# Side-chain swaps in an antibody against a GIY-YIG protein

Picture a surface where a few strands meet a long stretch of loops and short helical turns, rich in leucine and proline. That was the patch our antibody Fv covered on its target, a GIY-YIG domain-containing protein from Alphaproteobacteria.

The target: MAHDNSRTYFVYILASKPRGTLYVGVTNSILTRIEQHRAGIGSAFTKRYGVHTLVWLELHSAITLAIQREKTIKHYTRDWKINLIERENPHWLDLYPTLPGAAPTPPDPTR

The starting antibody: VH: QVQLQESGPGLVKPSETLSLTCTVSGFLDPKEYYHWVRQAPGKGLEWLGVIIGEGLTNYNTPFTSRLTISVDTSKNQFSLKLSSVTAADTAVYYCARSNPITIRHWGQGTLVTVSS VL: EIVLTQSPDFQSVTPKEKVTITCRASQSIKGFLHWYQQKPDQSPKLLIKHASFLESGIPSRFSGSGSGTDFTLTINSLEAEDAATYYCQQAIQLPFTFGQGTKLEIK

This is the structural model for those sequences.
């Protein structure tokens, strides 16, 4: 029996700051994965370079399409990744607070 | 050009469940967010909730115990159920579609009156 | 939740004049504010996104400005067809919230 019937796969891009260091990922558990990155336990790369802000998101109903999309975006030049982000998110909004189920007040690491 | 159309009963009795469906022309785009927003007569806009994918939802706080939003991708529809309605739930109900940030497409709206 | 307060609630205005509507947020929403126009018996229509970004197809007499907590919608030369109710909406977080609306009527 299924304990979580999610069939949604997410391709996402994290940034350290607008036009900063970028990280491309794919997951079926977007809230958990983004929260791990924000807490510094998502990956060694994102922790090392402070890459925690969700700035781009794309939903897929098929895992194979999501994985292929992630691989494709990883191979974009830096300028192509930036253009992809800015097409829909020109001000580099943190998208985490707009995810259904997200915590209403993100942690502030300087407090 | 995407079109959204609300459908459902225009009159609902108090204590019953309000049920609406939004039909999306073409298909439900898996990249998009799907919302319900309402507007009581003579009042402002009130965001009710959103669904993405096949089950990830968020509901506005006053509605968390009464509201269910669901999707049926085979019919290109998403739906609203609001239980235990009162006269305060009388409103025009809009379905809408957004990217993660901006709502750009709205249905025409449908008036639902809660009355004995 | 983030409360948006518009001013004024109502304004009767003369054609060709400049109109200014304000929206104040209860906490910083940075630049993540949208403006909508709603004519009687119609659904809302997006005018301005991200505080200052004019939506495609919207006349250039509309403009927006502001960041943080204070935002302004400006109509530089009011046309009769601009008689409508205007809403601001914050997009920085869920739940999305709207201002209470500003109704413009033409004298």
């Amino acid at each position: 029996m299924a304990h979580d019937n999610s069939r949604t796969y997410f391709v996402y891009i994290l940034a350290s700051k607008p036009r900063g260091t970028l990280y491309v990922g794919v997951t079926n558990s977007i809230l958990t994965r983004i929260e791990q990155h924000r807490a510094g336990i998502g990956s060694a790369f994102t922790k090392r370079y402070g890459v925690h802000t969700l700035v781009w998101l794309e939903l897929h109903s098929a895992i194979t399409l999501a994985i292929q999309r992630e691989k494709t975006i990883k191979h974009y030049t830096r300028d192509w990744k930036i253009n992809l982000i800015e097409r829909e998110n020109p001000h580099w909004l943190d998208l985490y607070p707009t995810l259904p189920g997200a915590a209403p007040t993100p942690p502030d690491p300087t407090r | 050009q995407v079109q959204l159309q609300e459908s459902g009963p225009g009159l609902v009795k108090p204590s019953e469940t309000l049920s609406l469906t939004c039909t999306v022309s073409g298909f439900l785009d898996p990249k998009e967010y799907y919302h319900w927003v309402r507007q009581a007569p003579g009042k402002g806009l009130e965001w009710l909730g959103v669904i993405i994918g096949e089950g990830l939802t968020n509901y506005n706080t006053p509605f968390t115990s009464r509201l269910t939003i669901s999707v049926d991708t085979s019919k290109n529809q998403f739906s609203l159920k609001l239980s235990s309605v009162t006269a305060a739930d009388t409103a025009v109900y809009y379905c809408a579609r957004s990217n993660p940030i901006t709502i750009r497409h709205w249905g025409q709206g449908t008036l639902v009156t809660v009355s004995s | 939740e983030i409360v948006l307060t518009q001013s004024p609630d109502f304004q009767s205005v003369t054609p060709k004049e400049k109109v200014t509507i304000t929206c104040r947020a209860s906490q910083s929403i940075k630049g993540f504010l949208h403006w909508y126009q709603q004519k009687p018996d119609q659904s809302p229509k997006l005018l301005i996104k991200h505080a200052s970004f004019l939506e495609s197809g919207i006349p250039s007499r509309f403009s927006g400005s502001g960041s943080g907590t204070d935002f302004t919608l400006t109509i530089n030369s009011l046309e009769a067809e601009d008689a409508a109710t205007y809403y601001c909406q914050q997009a920085i977080q869920l739940p999305f919230t709207f201002g209470q609306g500003t109704k413009l009527e033409i004298k």

Every structure and change in binding here was computed, not measured. H: and L: mark the antibody's heavy and light chains, each numbered sequentially, and residues without a prefix belong to the target. Each variant was compared with its parent, the best design up to that point.

## H:P30Q

Swapping in H:P30Q left predicted binding about level with the parent's. In CDR-H1, the proline had grazed L59, whereas the glutamine rested against S61. Elsewhere, L:H50 gained a backbone hydrogen bond to H91. These changes brought no net advantage, so the proline stayed.

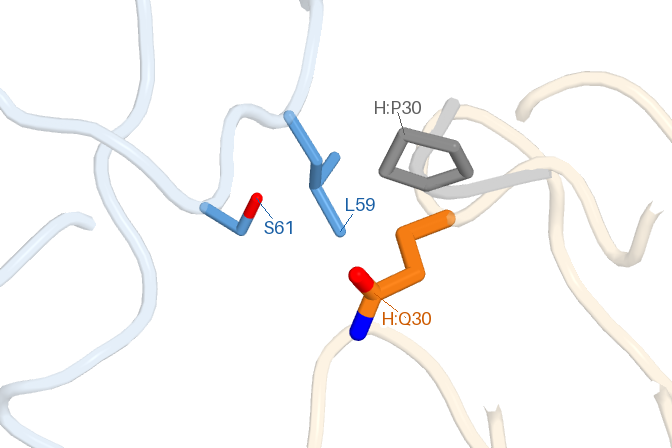
H:P30Q is shown with the old side chain gray, the new one orange, and target residues L59 and S61 blue. Each close-up shows one of several predicted models, with close polar atoms joined by dashes; the text counts only contacts that most of the models share.

## H:I101N

What happened with H:I101N was that predicted binding went down. This CDR-H3 isoleucine had nestled against N89, L93 and L95, and with asparagine the complex could not be modelled reliably. A polar amide was probably a poor partner for those leucines.

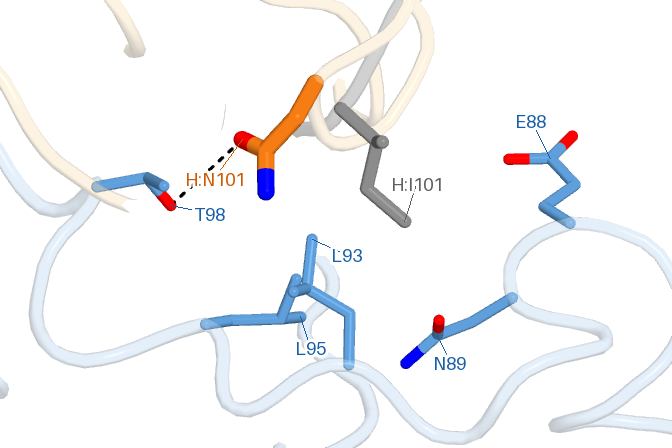
H:I101N is shown with target residues E88, N89, L93, L95 and T98.

## H:Y33Q

With H:Y33Q in place, the antibody was expected to bind worse. The CDR-H1 tyrosine had leaned on the target's P100, while the glutamine variant had no dependable placement. Aromatic rings pair well with proline, so losing the ring was a plausible cause.

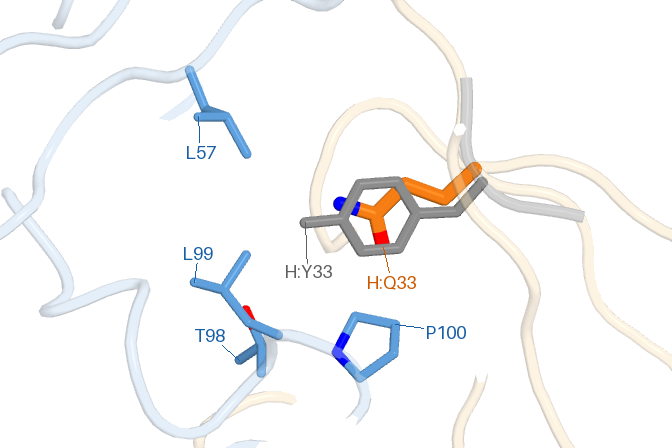
H:Y33Q appears with target residues L57, T98, L99 and P100.

## L:L94F

Swapping in L:L94F gave a weaker predicted binder. The CDR-L3 leucine had touched T98 and P100, its backbone hydrogen-bonded to that of P97. Phenylalanine left the docking uncertain, perhaps because its bulk did not fit where the backbones met.

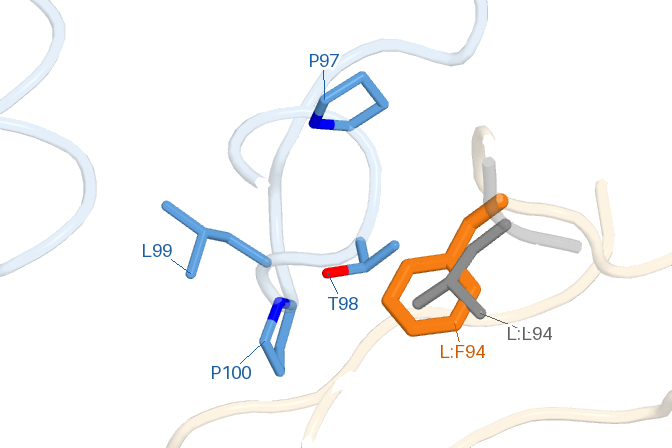
L:L94F appears with target residues P97, T98, L99 and P100.

## H:T57F

And what happened with H:T57F? Computed binding fell. This CDR-H2 threonine had only brushed P100 and G101, yet the variant yielded no trustworthy arrangement of the complex. Such faint contacts did not explain the loss.

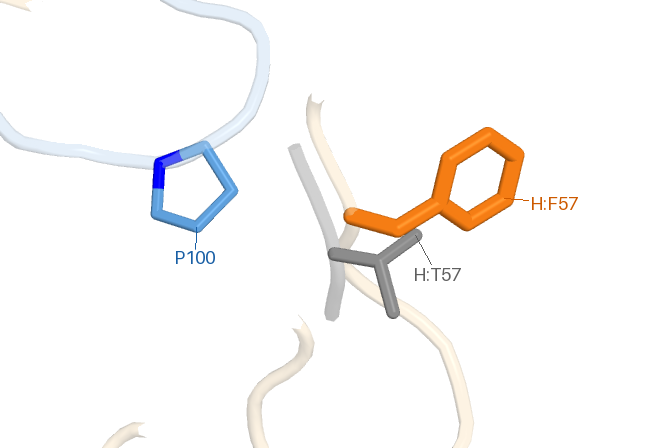
H:T57F is drawn with the target's P100.

## H:K31S

With H:K31S in place, the prediction was for poorer binding. The CDR-H1 lysine had lain against E58, and with serine the antibody's position became unclear. A long, positive side chain may have suited that acidic neighbour in a way a short, neutral one could not.

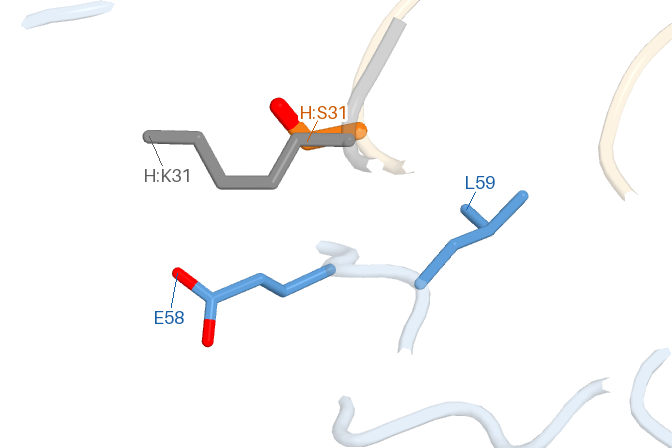
H:K31S is shown with target residues E58 and L59.

## H:Y33F

Swapping in H:Y33F produced a stronger predicted binder, which became the parent. Without its hydroxyl, the ring shifted its contact from P100 to L99. Over on the light chain, L:H50 gained a hydrogen bond to the backbone of E88 and a backbone hydrogen bond to H91, and L:I92 met L93. Recall that glutamine had fared badly here: together, the results suggested a preference for a nonpolar ring.

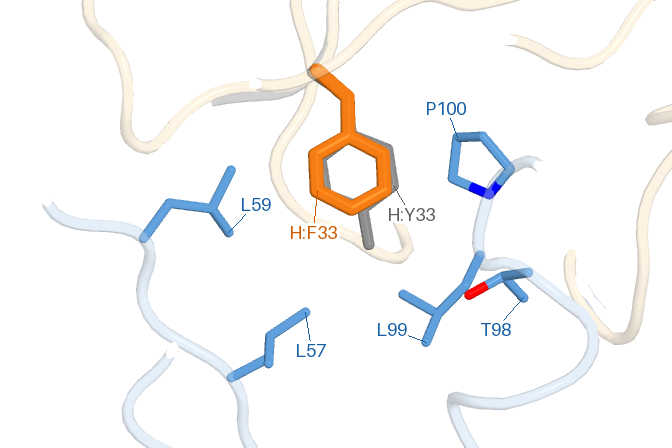
H:Y33F appears with target residues L57, L59, T98, L99 and P100.

## H:E32Y

What H:E32Y did to predicted binding was raise it, and this swap was carried forward too. Neither residue at this CDR-H1 position kept a lasting hold on the target, although a salt bridge appeared between L:K30 and D108. The benefit may have been indirect, through loop shape or the removal of a negative charge.

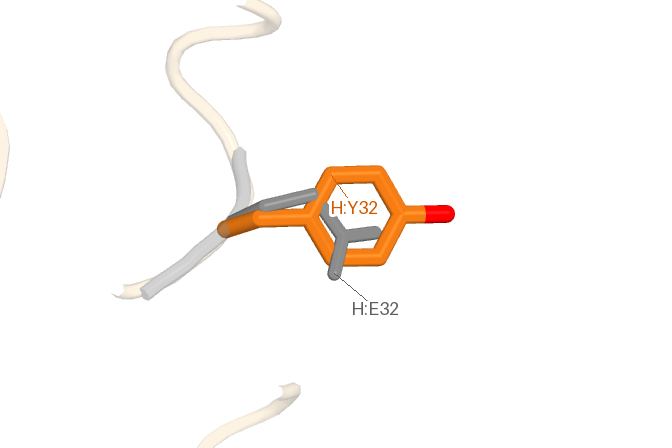
H:E32Y is shown with no target residue near enough to draw.

## L:H50T

With L:H50T in place, the antibody was expected to bind much as before. In CDR-L2, threonine gave up histidine's contact with P90 but still touched H91 and kept the backbone hydrogen bond to it. The salt bridge to D108 disappeared, while H:F33 reached L59 and L:L94 reached P100. Gains and losses apparently balanced, and the parent stood.

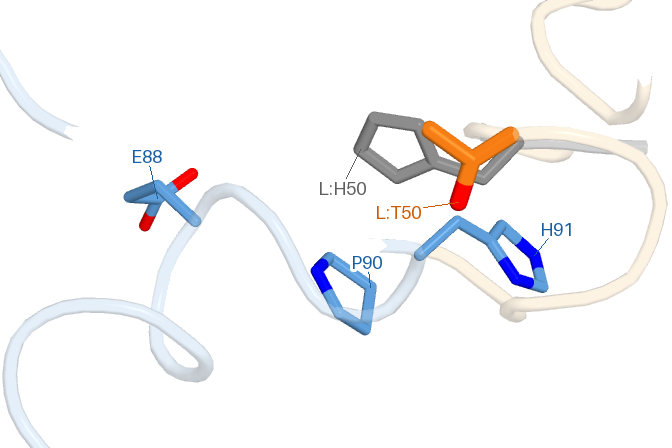
L:H50T is drawn with target residues E88, P90 and H91.

## L:S28D

Swapping in L:S28D made no real difference to computed binding, so it was not kept. The CDR-L1 serine had skimmed D108 and R111, and aspartate found no steady partner. Again the L:K30 salt bridge was lost, suggesting that it contributed little.

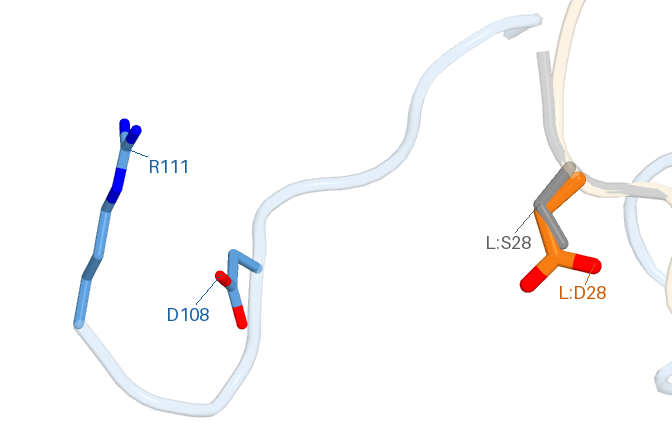
L:S28D appears with target residues D108 and R111.

## H:F33H

What happened with H:F33H? Predicted binding dropped. Phenylalanine had pressed against L99, but histidine merely grazed L59. Also gone were the H:K31 contact with L59, the backbone hydrogen bond from H:P100 to T98, and the D108 salt bridge. A smaller, more polar ring seemed ill suited to this greasy patch.

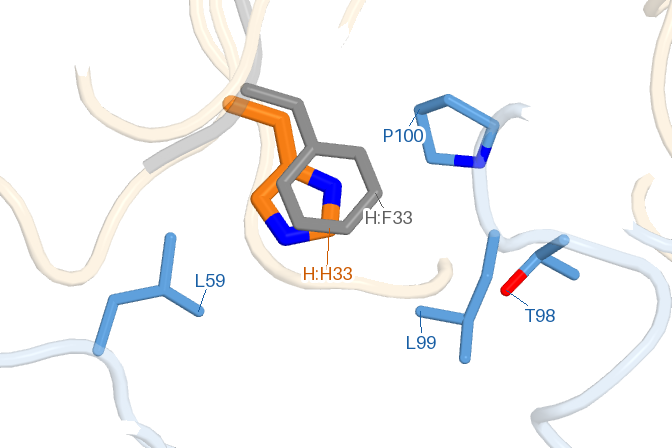
H:F33H is shown with target residues L59, T98, L99 and P100.

## L:F32G

With L:F32G in place, the antibody was predicted to bind far better, and it became the parent. The CDR-L1 phenylalanine had covered H91 and L93. Glycine hardly reached L93, but L:K30 now settled against it. Meanwhile, H:K31 let go of L59, H:E54 left R7, and H:N99 lost its hydrogen bond to E88. The contacts alone did not explain so large a gain. Removing the ring may have relieved crowding or freed the loop.

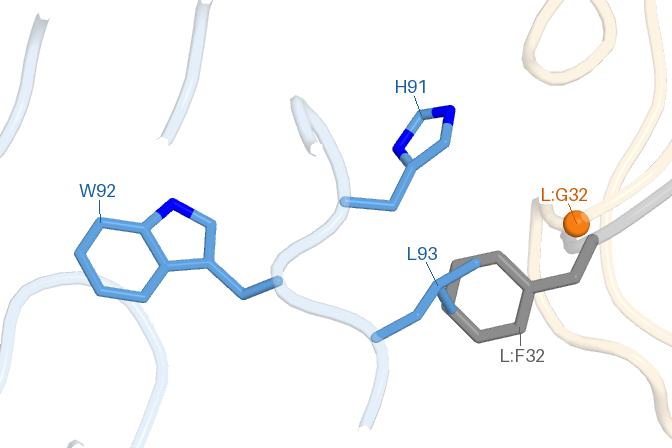
L:F32G is drawn with target residues H91, W92 and L93.

## H:L56F

Swapping in H:L56F gave a binder predicted to match the parent. The CDR-H2 leucine had sat against P100, whereas phenylalanine only brushed T8 and P100, and H:I52 lost touch with F10. Extra bulk seemed to buy nothing, and leucine remained.

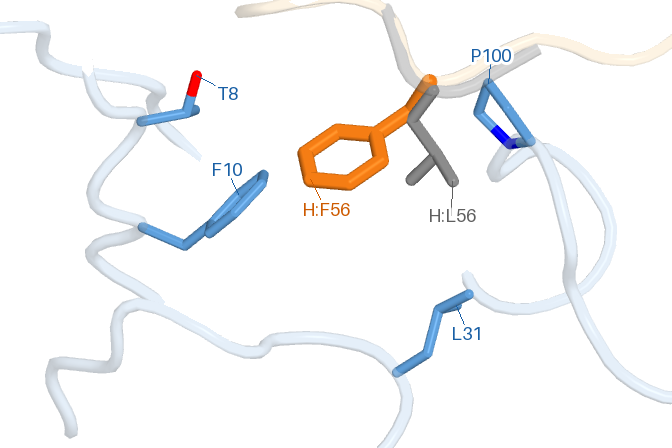
H:L56F appears with target residues T8, F10, L31 and P100.

## L:H50V

What happened with L:H50V was that computed binding stayed put, as did the parent. Valine lacked histidine's hydrogen bond to the E88 backbone, but it touched P90 and H91 and preserved the backbone bond to H91. E88 gained a hydrogen bond from H:N99 and a salt bridge with L:K49, while H:P100 slipped off L95. As with threonine, the surviving backbone bond may have made this position tolerant.

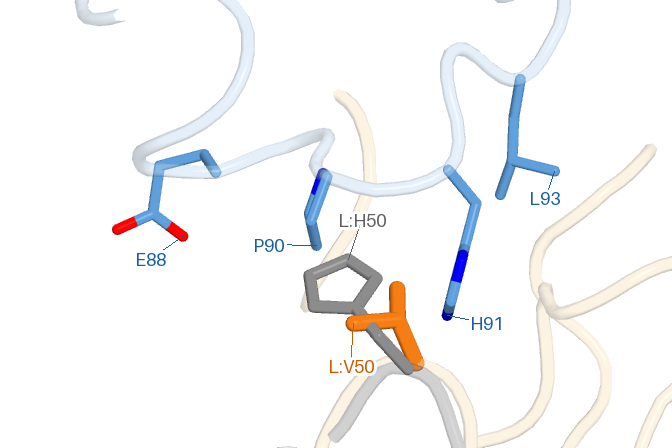
L:H50V is shown with target residues E88, P90, H91 and L93.

## L:A91Y

With L:A91Y in place, expected binding was about the same, and alanine stayed. That CDR-L3 alanine had scarcely met T98. Tyrosine reached L93, but H:P100 lost its L95 contact and its backbone hydrogen bond to T98, possibly cancelling the gain.

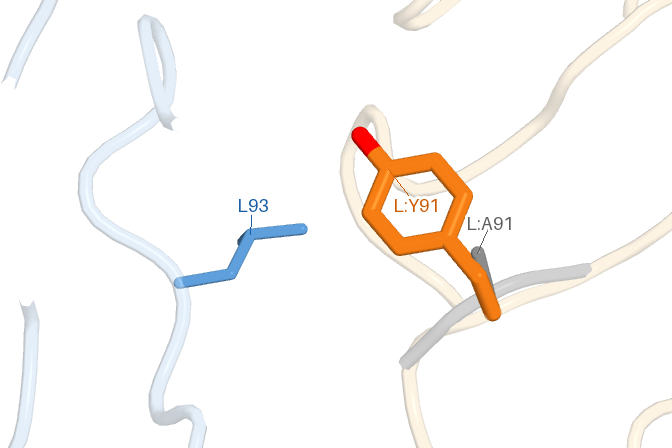
L:A91Y is drawn with the target's L93.

## L:F96L

Swapping in L:F96L left modelled binding essentially unchanged, and the parent was retained. The CDR-L3 ring had made only glancing contact with T98, and leucine made none that lasted. Elsewhere, H:K31 met E58, H:E54 touched R7 and hydrogen-bonded to its backbone, and H:P100 left L95, all to little apparent effect.

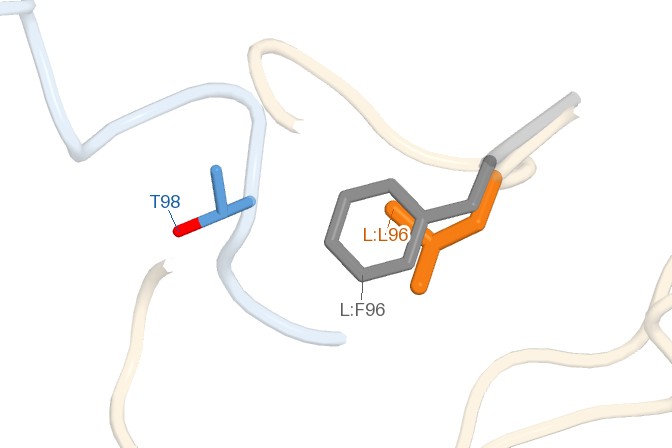
L:F96L appears with the target's T98.

## H:Y33F, H:E32Y and L:F32G together

The best design carried these three swaps. It was predicted to bind far better than the start, and its interface was modelled with confidence.

Its sequence: VH: QVQLQESGPGLVKPSETLSLTCTVSGFLDPKYFYHWVRQAPGKGLEWLGVIIGEGLTNYNTPFTSRLTISVDTSKNQFSLKLSSVTAADTAVYYCARSNPITIRHWGQGTLVTVSS VL: EIVLTQSPDFQSVTPKEKVTITCRASQSIKGGLHWYQQKPDQSPKLLIKHASFLESGIPSRFSGSGSGTDFTLTINSLEAEDAATYYCQQAIQLPFTFGQGTKLEIK

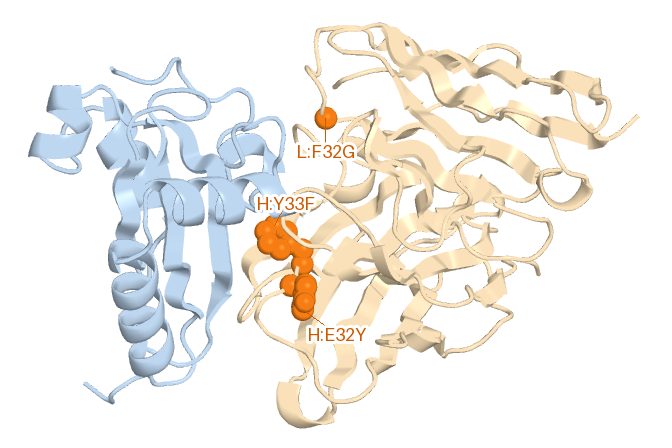
The whole final complex is shown with the target pale blue, the antibody pale orange, and the changes H:E32Y, H:Y33F and L:F32G as orange spheres.

So what did this target want? The predictions favored nonpolar cover for its leucines and prolines. H:F33 lay against L59, L99 and P100, with H:V50, H:I52 and H:L56 also gathered around P100. H:P100 and H:I101 covered L95. Backbone hydrogen bonds tied L:L94 to P97, H:P100 to T98, and L:H50 to H91, where threonine or valine served about as well as histidine.

They also favored glycine over phenylalanine at L:32, tyrosine over glutamate at H:32, and lysine over serine at H:31. The things to avoid, on these predictions, were polar replacements at H:33 and H:101, and a bulky phenylalanine at L:94 or H:57.